Client: One threonine on a helix of my target, a putative endonuclease from Rhodobacterales, is surrounded by both chains of an antibody Fv.

The target is: MSTEILPPALDARRQTGRASYEDGVAAEDGVARHYEGLGARVVARRWRGPGGEIDLVCVQGVDIVFVEVKKAETHDEAAMRLSGTQLARICASAEAWLADHDSGLACARVDLALVDGAGRIAVIENVSLV

The starting binder is: VH: EVQLVQSGAEVKKPGASVKVSCKASGYTYPVYIMHWVRQAPGQGLEWIGYIIVGFGYTTYARKFQGRVTMTADTSTSTVYMELSSLRSEDTAVYYCARLPNFPGEGSSYWGQGTLVTVSS VL: DVQVTQSPSSLSASVGDRVTITCRSSQSPVYDDGSNYFSWYLHKPGKAPQLLIYEVSNRASGVPDRFSGSGSGTDFTLTISSLQPEDFATYYCQQEYDDIFTFGQGTKVEIK

Here is the predicted structure of the unmutated complex.
């Protein structure tokens, strides 16, 4: 009886590893590798600005990409972990980064990188909609 | 330095809507959040929701979802909160406020309050 | 679905007394980067609330040394080491997590 081929989100609900300390540290490394595989260069990690810490700062062509990493059992759950208060904090720090690094010709965006329980990465680009 | 000045008191009938304004001055951060908080007679402080000025991003407390709308006019540095389908229990003093959100932000700023009275 | 329970609801104290107020959250408000935006406010009738403590334990500008905040996990405490006449007021804790701002019910500190 095919009850259906279950989507990847259901597989994440059966995750055995849960978000561990090692998995949490590895999530940012995995996201950094993901962007590097797309031709980006990671120029800062855990950078502290006036709005708080930015997980990754990447240069991708003419773009400066500020990346927030969220981990949960599923990508949908991870996406729900970004709040408006956190977005405001990231944007304030991103503006400070741009001012300090004289990147006025670059296009800038904030991305949300989602890491599920299996370490699979999905990205929602330009979540600031600035 | 930071000052929040709200519109004047309102008297409304049940079922009506009210729109309260909050004009901000003296801000030093490039991105800010404006909260709305109310206090009904004899009650404690109750959070209504917030707007991130510049984005139009809003979040509302579950109790007010569907009845509240917050907007901002960045050209006049004014934030608005509109509450619809008013009931007698909506009688309260309504405050706009900037609450700590950023690391090391050790200040809060509150408007003077706007009394909204809902009576038949 | 976060609940913040503040206790006591009221207390009577004399000038010079040590006062302790607690709040308990149904969930830890700690973010992934370790940040905790738990705050304490003082509120007197006819005035806007005044920030006392931010980020669990930091005194806001102009707040006297007699006020201190502490806490971890789901339990948070405001302590007034030696109550002064101007400290008779209602105190509120306030938690922020995941876009939800929640005030405790308040603690009225009255003169004995």

Consultant: That is target T85, with numbering running sequentially along each chain. Its helix also presents G84, A88, R89, A92 and E95. I call binder residues heavy or light, after their chain. Every structure and change in binding here is computed, and none is measured.

Client: Which direction does binding move with light D32→W?

Consultant: Downward, by prediction. In CDR-L1, the aspartate only grazes target R81, and with tryptophan the model cannot place the binder reliably. Added bulk or the loss of negative charge near an arginine may be responsible, but so faint a contact explains little.

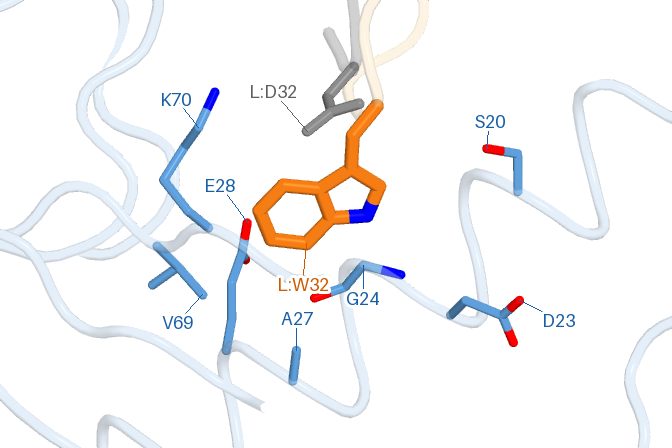
Light D32→W, with the old side chain gray, the new one orange, and target residues, including D23, E28 and K70, blue. Throughout, dashed lines are the polar contacts of just the one model drawn; the description keeps to bonds found in a majority of the models.

Client: Were the binder to carry heavy Y50→D, how would it fare?

Consultant: Likely worse than the running best, which is still the starting design. This CDR-H2 tyrosine rests against target T85 and hydrogen-bonds to its backbone. The mutant has no dependable pose. Aspartate is probably too short for either job, and it cannot donate a hydrogen bond as the tyrosine hydroxyl can.

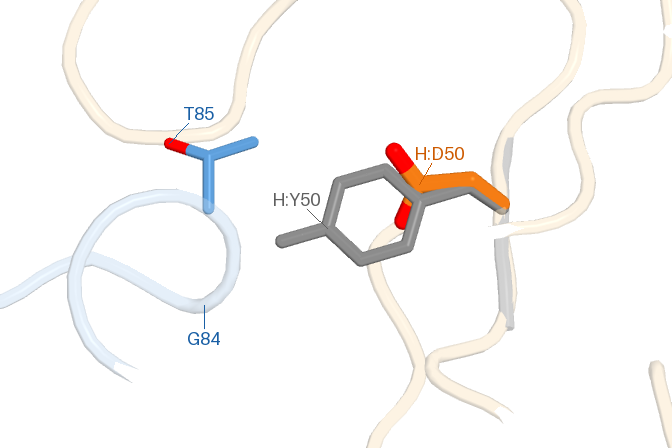
Heavy Y50→D, laid onto the earlier design's pose, beside target G84 and T85.

Client: Can you tell me how binding shifts, if at all, with heavy F102→E?

Consultant: It is predicted to shift downward. The CDR-H3 phenylalanine lies against target A88, R89 and A92, while the mutant's placement is uncertain. Glutamate might look like a partner for arginine, but the alanines and the arginine's hydrocarbon stem seem to form a surface better suited to a nonpolar ring.

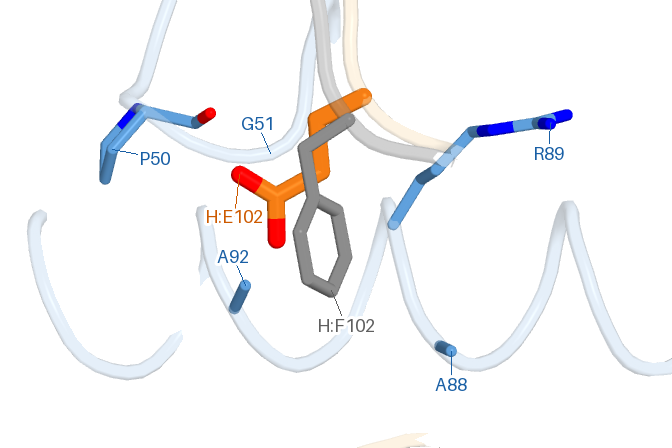
Heavy F102→E, overlaid on the earlier pose, with target P50, G51, A88, R89 and A92.

Client: Tell me how heavy F55→L alters the interaction.

Consultant: The predicted interaction is enhanced, and this mutant becomes the running best. In CDR-H2, phenylalanine touches target L87, C91 and V130. Leucine keeps L87 and C91 and trades V130 for S128, while nearby heavy I52 gains contact with target A88. A smaller hydrophobic side chain may let the loop settle more closely against the helix.

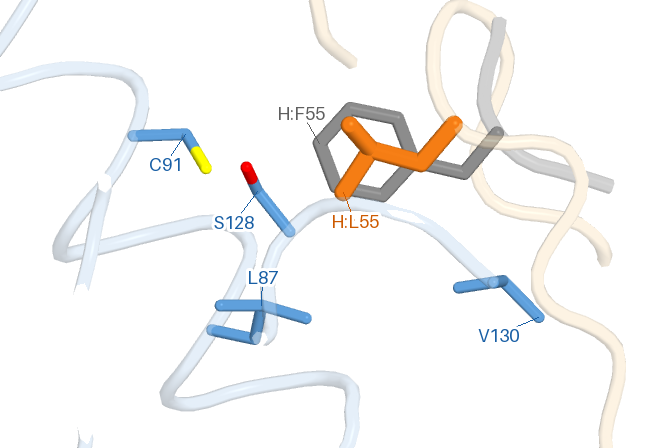
Heavy F55→L among target L87, C91, S128 and V130.

Client: Which way does light S35→Y move binding?

Consultant: Nowhere; predicted binding stays about flat, so serine remains. The pose moves, but neither residue at this CDR-L1 position keeps a steady hold on the target. A larger side chain presumably offers little without a surface to meet.

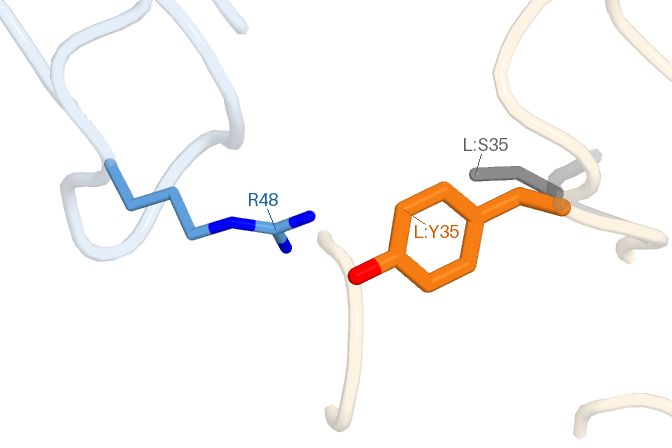
Light S35→Y with target R48, the old binder laid onto the new pose.

Client: How would a mutant with light D99→Y fare against the running best?

Consultant: Likely far worse. This CDR-L3 aspartate touches target S83 and hydrogen-bonds to the backbone of G84 and T85. They begin the helix, where exposed backbone NH groups welcome a small, negatively charged acceptor. Tyrosine yields no trustworthy pose, plausibly because it cannot cap the helix in that way.

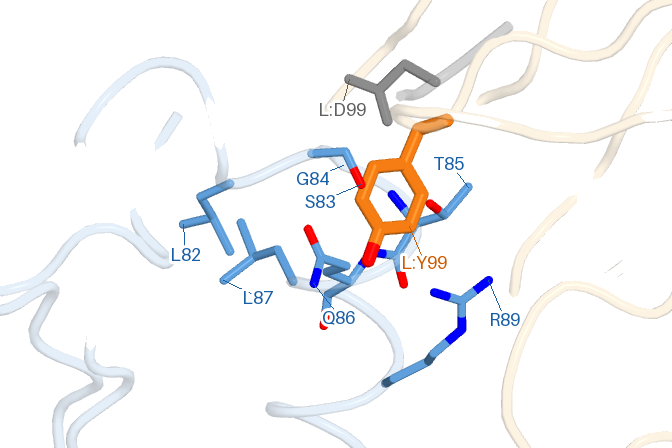
Light D99→Y, placed on the earlier pose, with target residues including S83, G84 and T85.

Client: Does binding shift with light Y31→S?

Consultant: It shifts upward in the prediction, and the replacement joins heavy L55 in the running best. Beforehand, this CDR-L1 tyrosine hydrogen-bonds to target T85 and leans on Q86; serine makes no lasting contact. Elsewhere, light D32 gains a salt bridge with target K70 and light D99 a further hydrogen bond to T85, although heavy N101 loses its bond to the T85 backbone. Removing the ring may give its neighbors room to engage better.

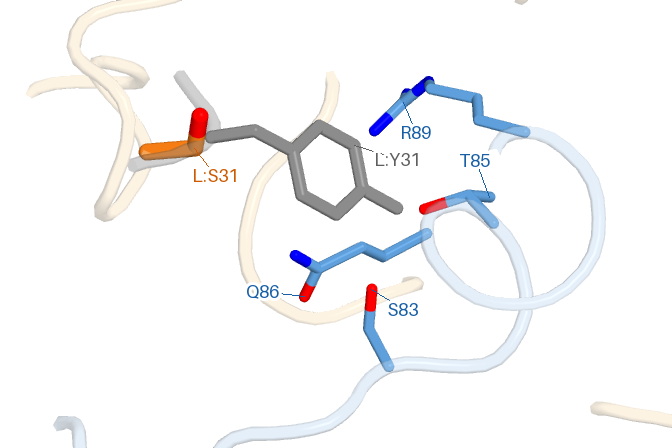
Light Y31→S with target S83, T85, Q86 and R89.

Client: What does heavy F102→H do to the interaction?

Consultant: The modelled interaction is diminished, so phenylalanine stays. In the running best it covers target G51, R89 and A92. Histidine, in an altered pose, touches P50, G51 and R89 but leaves A92. Heavy N101 regains its bond to the target T85 backbone, while light D32 loses a salt bridge with target R81. Taken with the glutamate mutant, this suggests that the patch prefers a nonpolar ring to polar alternatives.

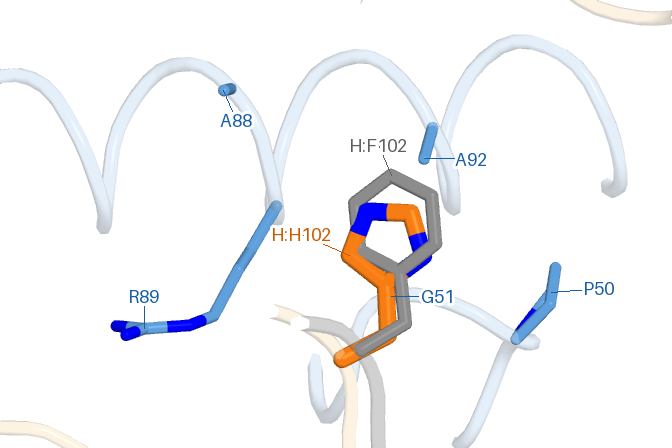
Heavy F102→H with target P50, G51, A88, R89 and A92.

Client: In which direction does heavy I52→E take binding?

Consultant: Steeply downward, as computed. The CDR-H2 isoleucine covers target G84 and A88, a turn apart on the helix, and the mutant finds no convincing pose. Neither glycine nor alanine can offset a charge, so burying glutamate there is probably costly.

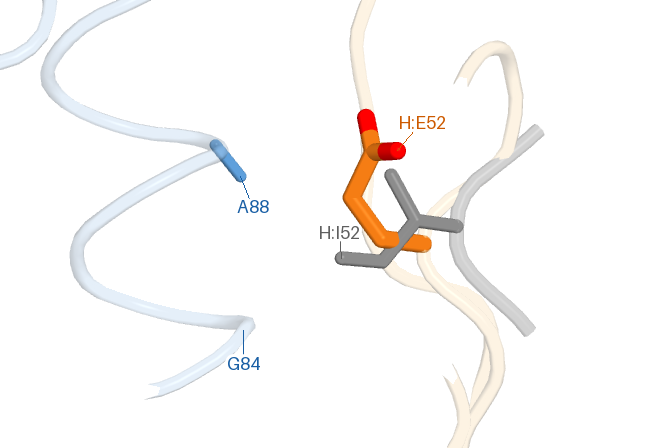
Heavy I52→E with target G84 and A88.

Client: Were the binder to carry light D32→I, how would it compare?

Consultant: Likely worse than the running best. The aspartate now forms salt bridges with target K70 and R81. Isoleucine merely rests against R81, and the binder repositions. Both hydrophobic replacements here fall short, which points to the negative charge as the useful feature.

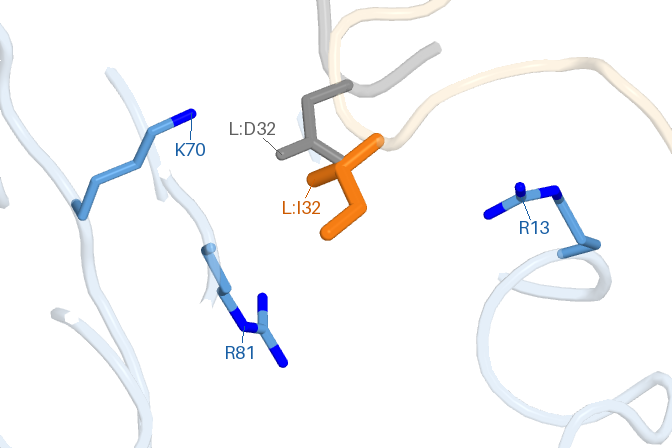
Light D32→I with target R13, K70 and R81.

Client: Could you say how binding shifts, if at all, with heavy I33→N?

Consultant: It is expected to shift far downward. This CDR-H1 isoleucine sits against target T85 and A88, in the middle of the site. With asparagine, the binding arrangement is unresolved. A polar amide is presumably a poor partner for the methyl groups of threonine and alanine.

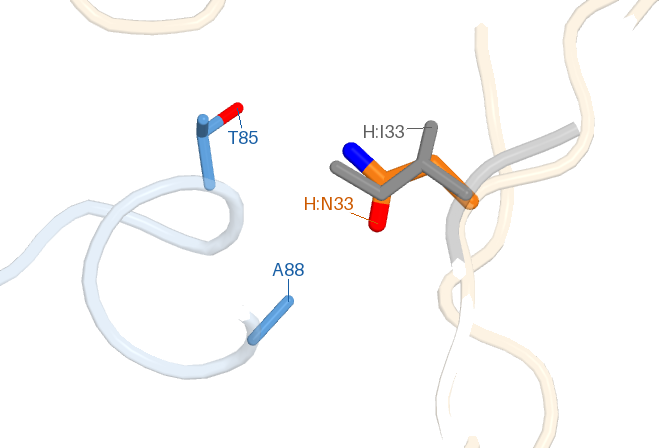
Heavy I33→N with target T85 and A88.

Client: Describe how light D99→K alters the interaction.

Consultant: The predicted interaction is greatly diminished. Aspartate touches target S83, bonds to the backbone of G84 and T85, and has its further bond to T85. The lysine mutant cannot be positioned with confidence. Long, positive and unable to accept those hydrogen bonds, lysine seems as ill suited to the start of the helix as tyrosine.

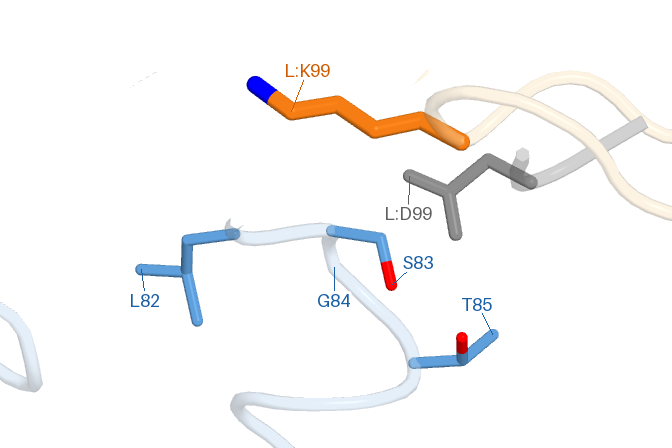
Light D99→K with target L82, S83, G84 and T85.

Client: Where does binding go with heavy I33→L?

Consultant: Nowhere much; it stays roughly flat in the prediction, and isoleucine is retained. Leucine only brushes target T85 and A88, where isoleucine sits snugly. The pose changes, and packing is lost between heavy N101 and target R89 and between light E96 and target T85. The contacts do not explain why this costs so little, but the contrast with asparagine suggests that hydrophobicity matters more than exact shape.

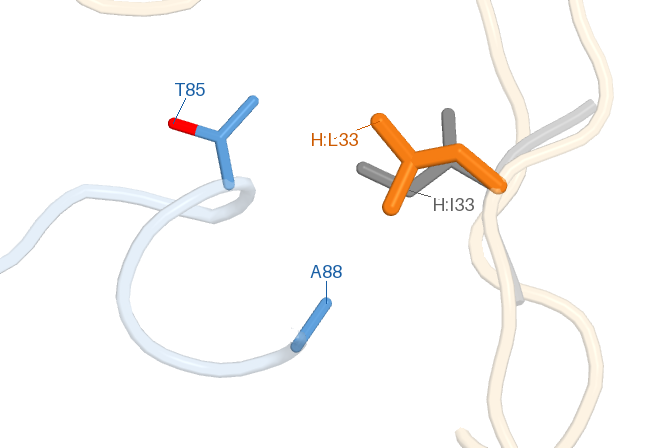
Heavy I33→L with target T85 and A88.

Client: How would the binder fare with heavy P30→T?

Consultant: Likely far better than the running best, so the replacement is kept. In CDR-H1, proline simply touches target E95, whereas threonine hydrogen-bonds to it through both backbone and side chain. Proline has no backbone NH, and threonine supplies one along with a hydroxyl, which probably accounts for the gain. As the pose adjusts, heavy Y29 settles against target A92 and E95, and heavy N101 recovers its bond to the T85 backbone. Light E96 gives up its salt bridge with target R89.

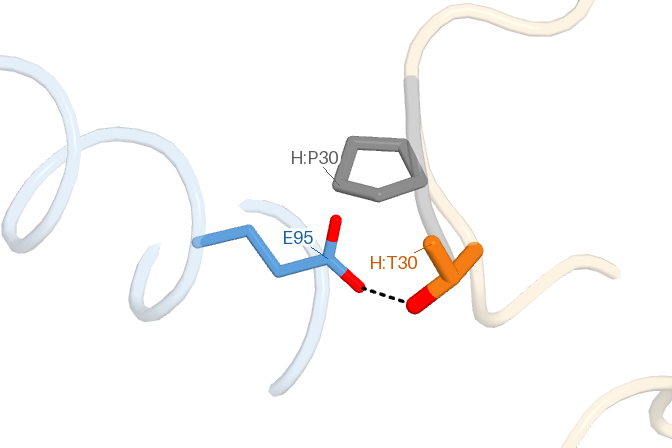
Heavy P30→T with target E95.

Client: Which design comes out best overall?

Consultant: The one combining heavy F55→L, light Y31→S and heavy P30→T. It is predicted to bind far better than the start, and its interface is modelled with confidence.

Its sequence is: VH: EVQLVQSGAEVKKPGASVKVSCKASGYTYTVYIMHWVRQAPGQGLEWIGYIIVGLGYTTYARKFQGRVTMTADTSTSTVYMELSSLRSEDTAVYYCARLPNFPGEGSSYWGQGTLVTVSS VL: DVQVTQSPSSLSASVGDRVTITCRSSQSPVSDDGSNYFSWYLHKPGKAPQLLIYEVSNRASGVPDRFSGSGSGTDFTLTISSLQPEDFATYYCQQEYDDIFTFGQGTKVEIK

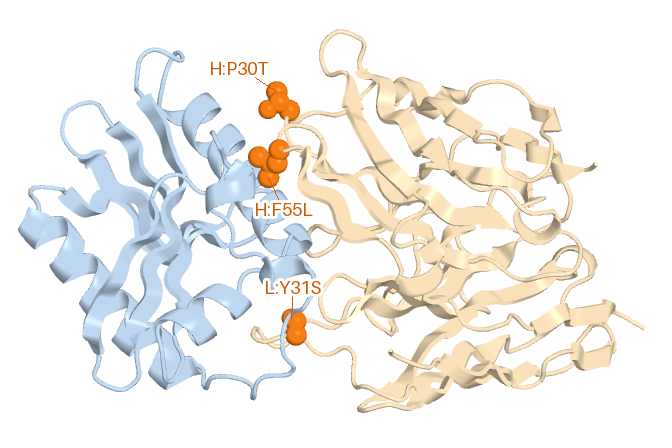
The whole final complex, with the target pale blue, the binder pale orange, and side chains that differ from the start as orange spheres.

Client: What does this target want from a binder?

Consultant: The predictions favor hydrogen bonds at both ends of the target helix and nonpolar cover between them. Light D99 supplies a short, acidic acceptor at target G84 and T85, and heavy T30 supplies donors to target E95. In between, they favor isoleucine or leucine at heavy 33, isoleucine at heavy 52, leucine over phenylalanine at heavy 55, and the aromatic rings of heavy Y50 and F102. Heavy N101 and light E96 also hydrogen-bond to the helix, though no mutant tests them.

At the edge, the predictions prefer a small serine at light 31 and aspartate at light 32, although the latter's salt bridges are not among the final contacts. They disfavor bulk or positive charge at light 99, hydrophobic residues at light 32, proline at heavy 30, and charged or strongly polar replacements against the helix's nonpolar face.